The target is a DUF2325 domain-containing protein from Clostridia.

Target sequence: MSVVIIGGLDRMNSHYKNICKKHGCKSKVFTQPPANFQNQIGNPDLIVVFTKTVAHKMLDVATLKAQRTGTAIKYCHSSSSGALDEVLSEHLAC

Starting nanobody binder, numbered sequentially along its chain: QVQLQESGGGLVQAGGSLRLSCAASGSITDGDIVGWYRQAPGKQREFVAISLRELTDYAGSVKGRFTISRDNAKNTVYLQMNSLEPEDTAVYYCNVLIRLRNYWGQGTQVTVSA

Co-folded model of the target and the binder:
Amino acid sequence: MSVVIIGGLDRMNSHYKNICKKHGCKSKVFTQPPANFQNQIGNPDLIVVFTKTVAHKMLDVATLKAQRTGTAIKYCHSSSSGALDEVLSEHLAC
Amino acid sequence: QVQLQESGGGLVQAGGSLRLSCAASGSITDGDIVGWYRQAPGKQREFVAISLRELTDYAGSVKGRFTISRDNAKNTVYLQMNSLEPEDTAVYYCNVLIRLRNYWGQGTQVTVSA
């Protein structure tokens, strides 16, 4: 399963990836908008948005992708490791 | 509830152009997602174009030939179709996502003859 994470804290990038790996997920983490984010977001199985720290233009790209392709999108208020772990556990338990 | 009505379809020769319109019965804002999908006979409905604010995206088969646009003052969504090919023959559906609710039109037939 592939996960794209948008928002969060730059210093947490490796932590986010490790948590995804713990759940058996491959991940891409975008804490800041890259130049061609619309192309780089790809076609993940899940998009996780850290709403407190996400740039509006990244949120728009993610929302448009989810609408175009039916990709699952989860909104998470906290950008902590524990919050990400909980979101992944809840999504995968189904 | 928002009702959508497409118009502007018809029969056109390959290489020609058409402009589809989709009139909405309710308000559409820049924050709402607008899109076009199409369904050829015997095939599944497929994505054509989508727009949110300044962002647009297109299916690879129509990129460079089709342009989605909107006029929020008229609550209308457009699809400009240029360089039409017989493979573009389908029923075209307007779609709007407003506050997480999807609305669909009844469709307009586009037929492209060789």

All structures and binding effects described here are predicted, not measured.

What is the predicted effect of Thr56Lys/Asp57Ser in the binder's CDR2 loop, where Thr56 makes a backbone hydrogen bond to target Gln38 and Asp57 forms a salt bridge with target Arg68? Negative, so the starting design remains the baseline. Lys56 finds no steady partner, and Ser57 only hydrogen-bonds to Arg68. Losing the charge pair may matter, but either swap could be responsible.

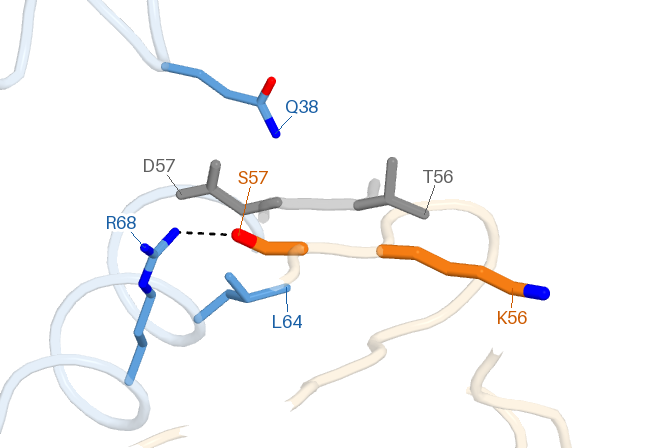
Thr56Lys/Asp57Ser near target Gln38, Leu64 and Arg68, with old side chains gray, new ones orange and target residues blue. Each close-up shows one of several predicted models, with close polar atoms joined by dashes; a bond that most other predictions lack is treated as absent in the text.

Suppose Ile50Tyr replaces the CDR2 isoleucine resting against target Leu64, Gln67 and Arg68. Is the binder expected to be poorer? Yes, far poorer. No reliable binding pose emerges, perhaps because the ring is too large to fit against this helix.

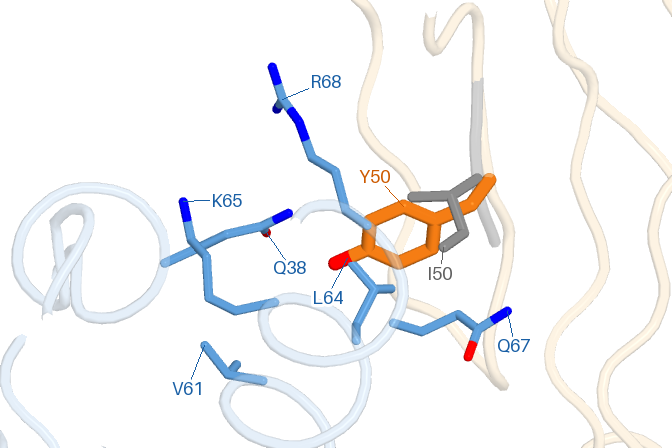
Ile50Tyr laid onto the baseline pose, near target Leu64, Gln67 and Arg68.

Would Arg53Trp/Asn102Lys likely compromise the hold, given that Arg53 in CDR2 forms a salt bridge with target Asp60 and Asn102 in CDR3 hydrogen-bonds to target Gln67? Yes, the predicted hold loosens greatly. The variant cannot be placed with confidence, and disrupting either polar link could explain it.

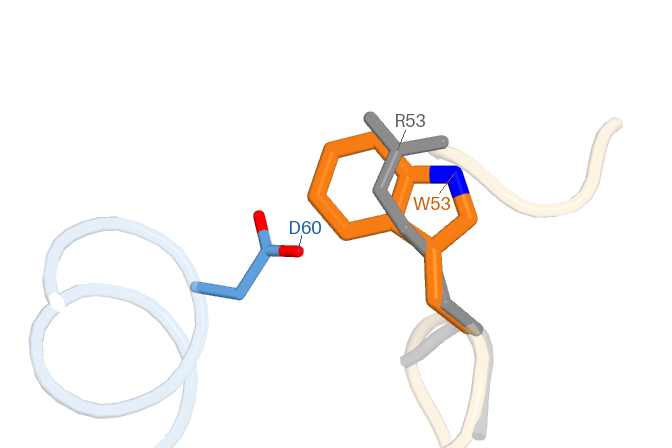
Arg53Trp laid onto the baseline pose, beside target Asp60.

Does Ser51Gly/Arg53Leu weaken the binder, when Ser51 in CDR2 only grazes target Leu64 and Arg53 pairs with target Asp60? Yes, predicted binding is much weaker, and the pose is uncertain. Leucine cannot bond to a carboxylate and glycine may loosen the loop, though their effects are not separated.

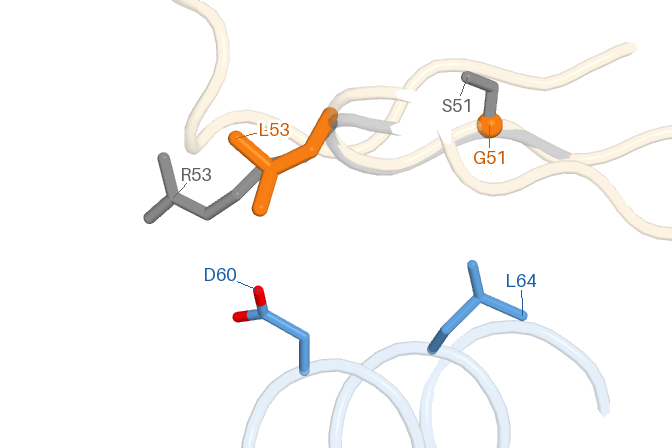
Ser51Gly/Arg53Leu laid onto the baseline pose, near target Asp60 and Leu64.

How does Thr56Trp, at the backbone link to target Gln38, affect predicted binding? Positively, and this variant becomes the baseline. Trp56 keeps the same backbone bond and adds no contact, so the contacts leave the gain unexplained.

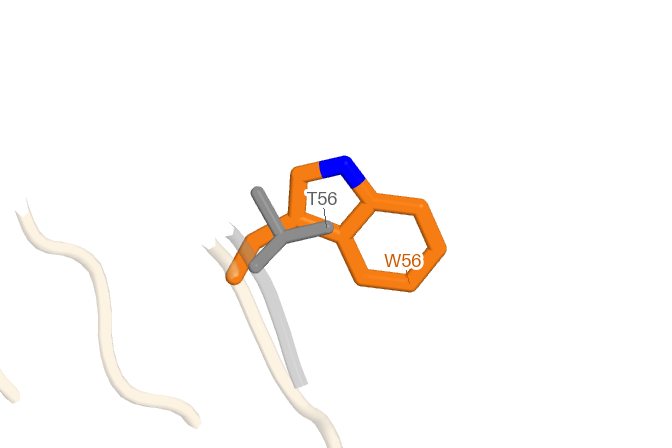
Thr56Trp, with no target residue close enough to draw.

Suppose Ile33Val/Leu55Phe alters both Ile33 in CDR1, against target Thr63 and Gln67, and Leu55 in CDR2, against target Asp60 and Val61. Is the binder poorer? No, it is predicted to be better, and both swaps join the baseline. Val33 keeps only Gln67, while Phe55 adds target Lys57 to leucine's contacts. Binder Leu52 shifts from target Leu64 to Thr63, binder Arg53 settles against target His56, and binder Glu54 comes near the like-charged Asp60. The broader ring may cover the helix better, but neither swap can be credited alone.

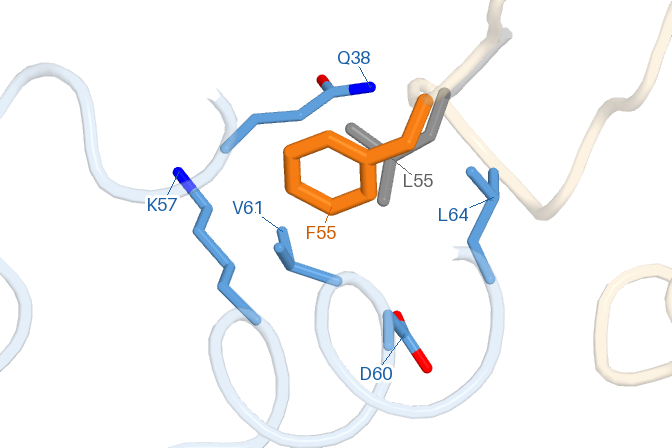
Leu55Phe near target Lys57, Asp60 and Val61.

Would Phe55Asp, replacing the ring that lies across target Lys57, Asp60 and Val61, compromise the hold? Yes, the predicted loss is large. Asp55 merely brushes target Leu64, and binder Trp56 loses its bond to target Gln38, although binder Leu100 now meets target Tyr75. Lost packing and a negative charge near Asp60 are plausible causes.

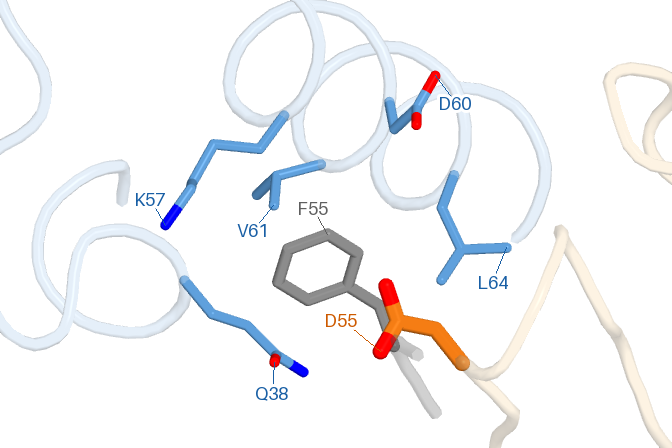
Phe55Asp with target Lys57, Asp60, Val61 and Leu64.

Does Arg53Tyr weaken the binder, now that Arg53 both touches and hydrogen-bonds to target His56 while pairing with target Asp60? Yes, modelled binding is far weaker. There is no dependable pose, possibly because a rigid ring cannot aim its polar tip as arginine does.

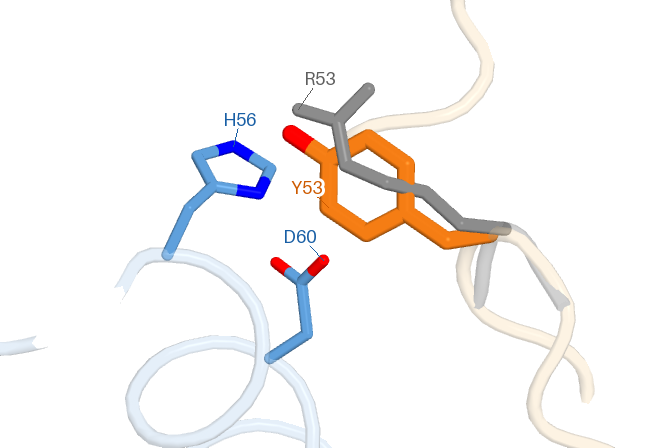
Arg53Tyr laid onto the baseline pose, near target His56 and Asp60.

What is the predicted effect of Ile50Arg, where isoleucine meets target Leu64, Gln67 and Arg68? Strongly negative. The variant has no convincing placement. As with tyrosine, crowding is a likely cause, and repulsion from Arg68 may add to it.

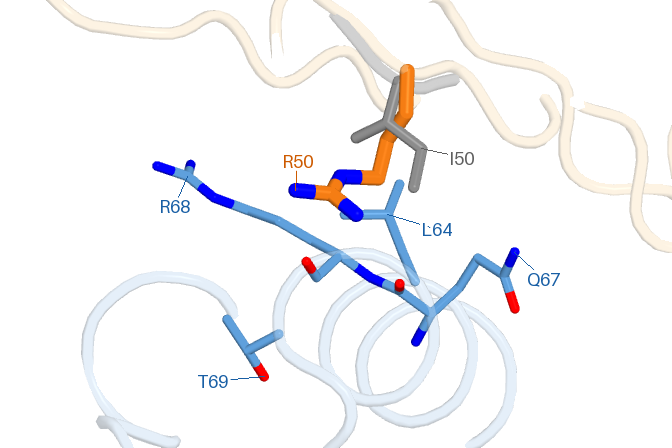
Ile50Arg laid onto the baseline pose, near target Leu64, Gln67 and Arg68.

Suppose Arg53Lys replaces the partner of target His56 and Asp60. Is the binder poorer? No, it is predicted to be about as good, and the baseline keeps arginine. Lys53 lies against Asp60 and preserves the salt bridge without touching His56, while binder Glu54 no longer sits near Asp60. The His56 contact therefore seems dispensable.

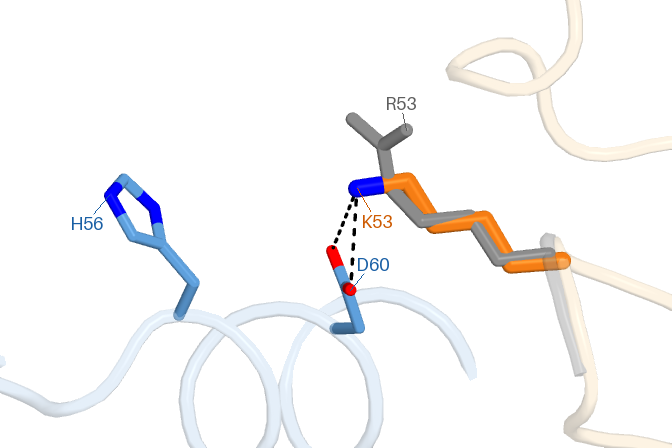
Arg53Lys near target His56 and Asp60.

Would Leu97Val, shortening a CDR3 side chain that leans on target Gln67, compromise the hold? Yes, the hold is expected to loosen. Val97 still touches Gln67, so the contacts give no clear explanation, though the shorter chain may fit less snugly.

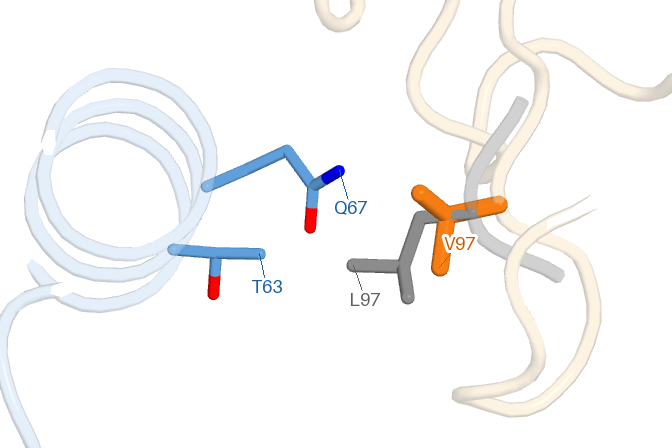
Leu97Val near target Thr63 and Gln67.

Does Ile50Asn weaken the binder by changing the isoleucine against target Leu64, Gln67 and Arg68? No, predicted binding is stronger, and the swap enters the baseline. Asn50 rests on Leu64 and hydrogen-bonds to its backbone, while binder Tyr58 gains a backbone hydrogen bond to Arg68. A compact amide probably fits where tyrosine and arginine cannot, and uses a polar partner unavailable to isoleucine.

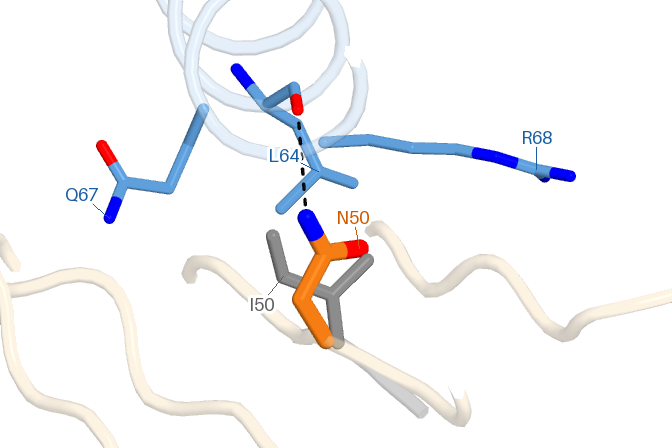
Ile50Asn near target Leu64, Gln67 and Arg68.

How does Leu52Gln affect predicted binding, given that this CDR2 leucine sits against target Asp60 and Thr63? Very negatively. The pose becomes uncertain, suggesting that a flexible polar chain cannot stand in for leucine's nonpolar packing.

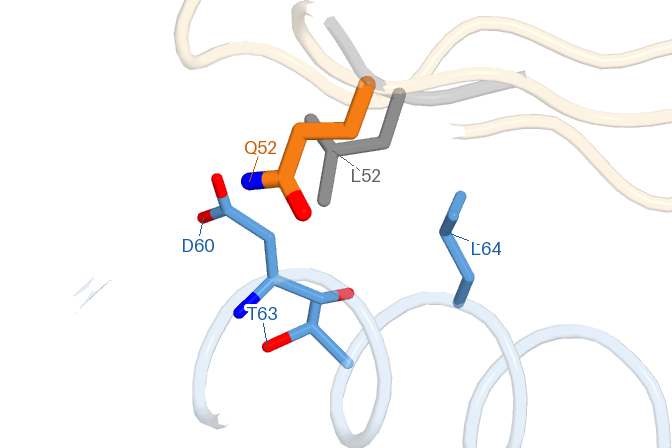
Leu52Gln laid onto the baseline pose, near target Asp60, Thr63 and Leu64.

Suppose Arg53His/Asn102Thr changes the arginine bound to target His56 and Asp60 and the asparagine bound to target Gln67. Is the binder expected to be poorer? Yes, poorer. His53 touches and hydrogen-bonds to Asp60, but Thr102 scarcely reaches Gln67, and binder Asn95 loses its own bond to that residue. The thinner network around Gln67 may be the cause, though histidine could contribute.

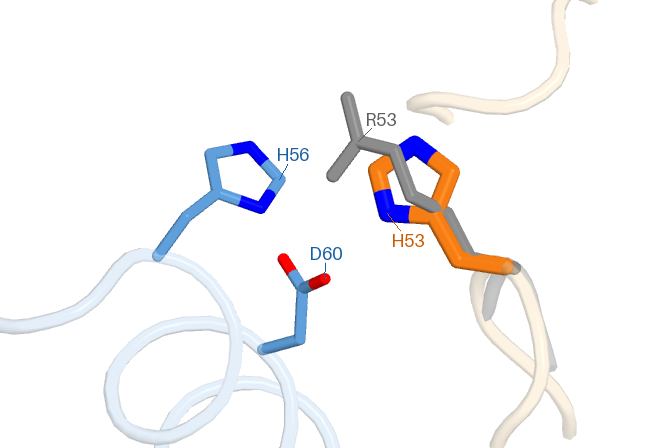
Arg53His near target His56 and Asp60.

Would Arg53Asn, replacing the charged partner of target His56 and Asp60, compromise the hold? Unlikely; the predicted hold stays about the same, and the baseline is unchanged. Asn53 hydrogen-bonds to Asp60, which suggests that a well-placed neutral donor can substitute for the salt bridge.

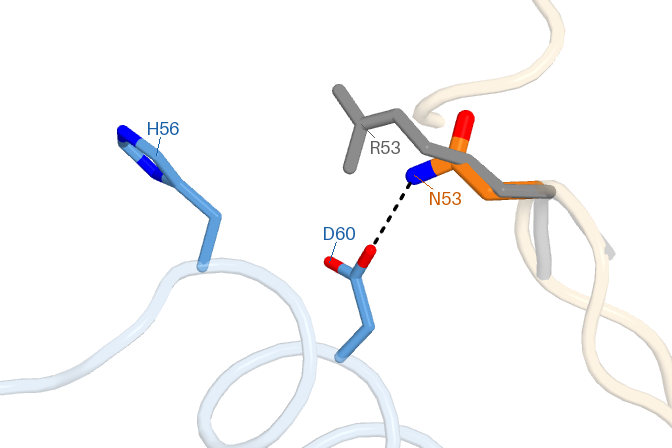
Arg53Asn near target His56 and Asp60.

Does Asn102Arg weaken the binder, where asparagine hydrogen-bonds to target Gln67? Yes, computed binding is weaker. Arg102 bonds to the backbone of Gln67 instead, and binder Leu52 regains contact with target Leu64. The short amide probably matches Gln67 better than the long charged chain does.

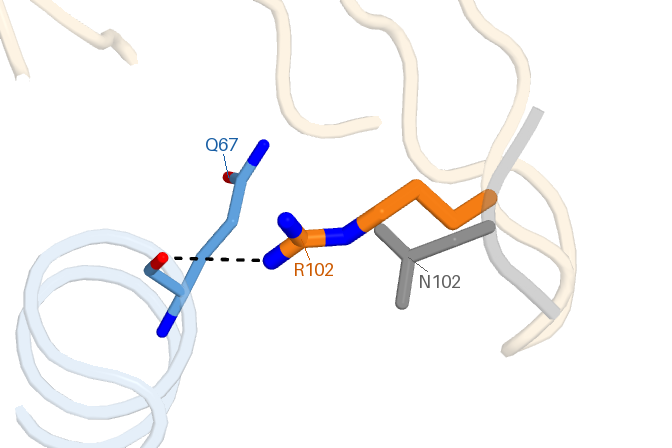
Asn102Arg beside target Gln67.

What is the predicted effect of Leu52Phe, at the leucine lying on target Asp60 and Thr63? Sharply negative, with no trustworthy pose. Since glutamine also fares badly, this spot seems to need leucine's shape as well as its nonpolar character.

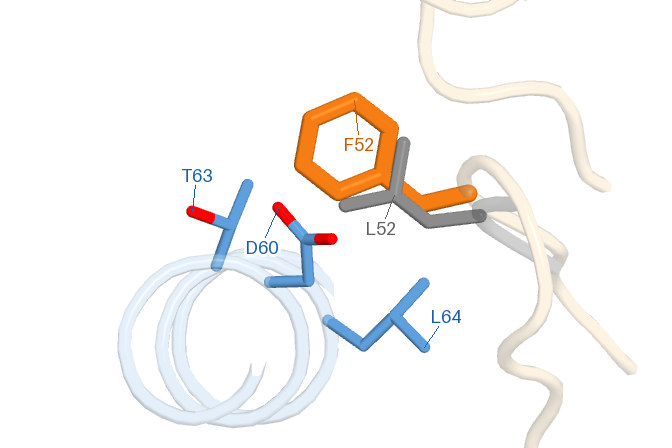
Leu52Phe laid onto the baseline pose, near target Asp60, Thr63 and Leu64.

Suppose Arg53Tyr again replaces the partner of target His56 and Asp60, this time with binder Asn50 present. Is the binder poorer? Yes, it is predicted to be far poorer. The pose is again unresolved, so the change at position 50 does not appear to help this site accept a large ring.

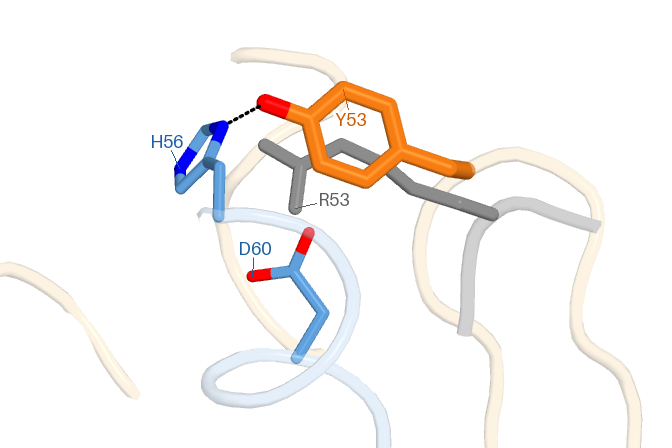
Arg53Tyr laid onto the baseline pose, beside target His56 and Asp60.

Would Phe55Gln/Ala59Gly compromise the hold, when Phe55 covers target Lys57, Asp60 and Val61, and Ala59 in CDR2 just skims target Arg68? Yes, the modelled hold loosens. Gln55 keeps Lys57 and Val61 but loses Asp60, while Gly59 still skims Arg68. Binder Val33 and Leu52 gain contact with target Leu64, binder Asp57 bonds to target Gln38, and binder Glu54 no longer lies near Asp60. Losing the ring or making the loop more flexible may outweigh these gains.

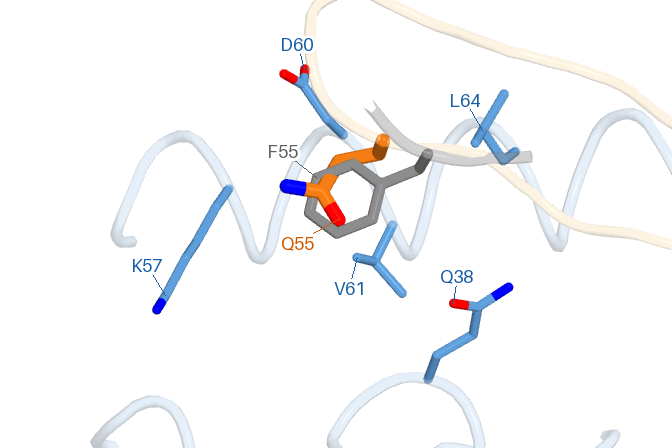
Phe55Gln near target Lys57, Asp60 and Val61.

The best design overall carries Ile33Val/Ile50Asn/Leu55Phe/Thr56Trp. It is predicted to bind far better than the start, with moderate confidence in its modelled interface.

Final sequence: QVQLQESGGGLVQAGGSLRLSCAASGSITDGDVVGWYRQAPGKQREFVANSLREFWDYAGSVKGRFTISRDNAKNTVYLQMNSLEPEDTAVYYCNVLIRLRNYWGQGTQVTVSA

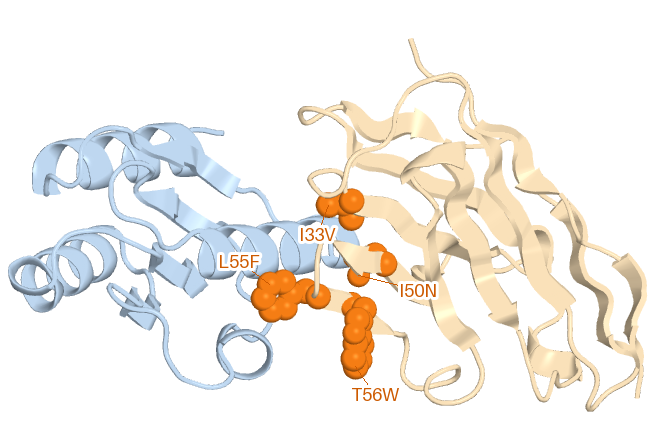
The final complex, with the target pale blue, the binder pale orange and side chains that differ from the start as orange spheres.

The predictions favor a binder that follows the target's helical surface from His56 to Arg68, mainly through CDR2. Around target Asp60, they favor leucine at binder position 52, a hydrogen-bond donor such as arginine, lysine or asparagine at 53, and phenylalanine at 55, introduced together with valine at 33. A compact asparagine at binder position 50 suits the backbone of target Leu64, and tryptophan is preferred to threonine at binder position 56 for reasons that remain unclear.

Farther along, the predictions favor keeping binder Asn95, Leu97 and Asn102 around target Gln67, and probably binder Asp57 opposite target Arg68. The binder's framework residues Tyr37 and Phe47 also touch Gln67 and Arg68, respectively. On the binder, the predictions argue against bulky side chains at 50, glutamine or phenylalanine at 52, large aromatic rings at 53, a negative charge at 55, a shorter chain at 97 and a long positive one at 102.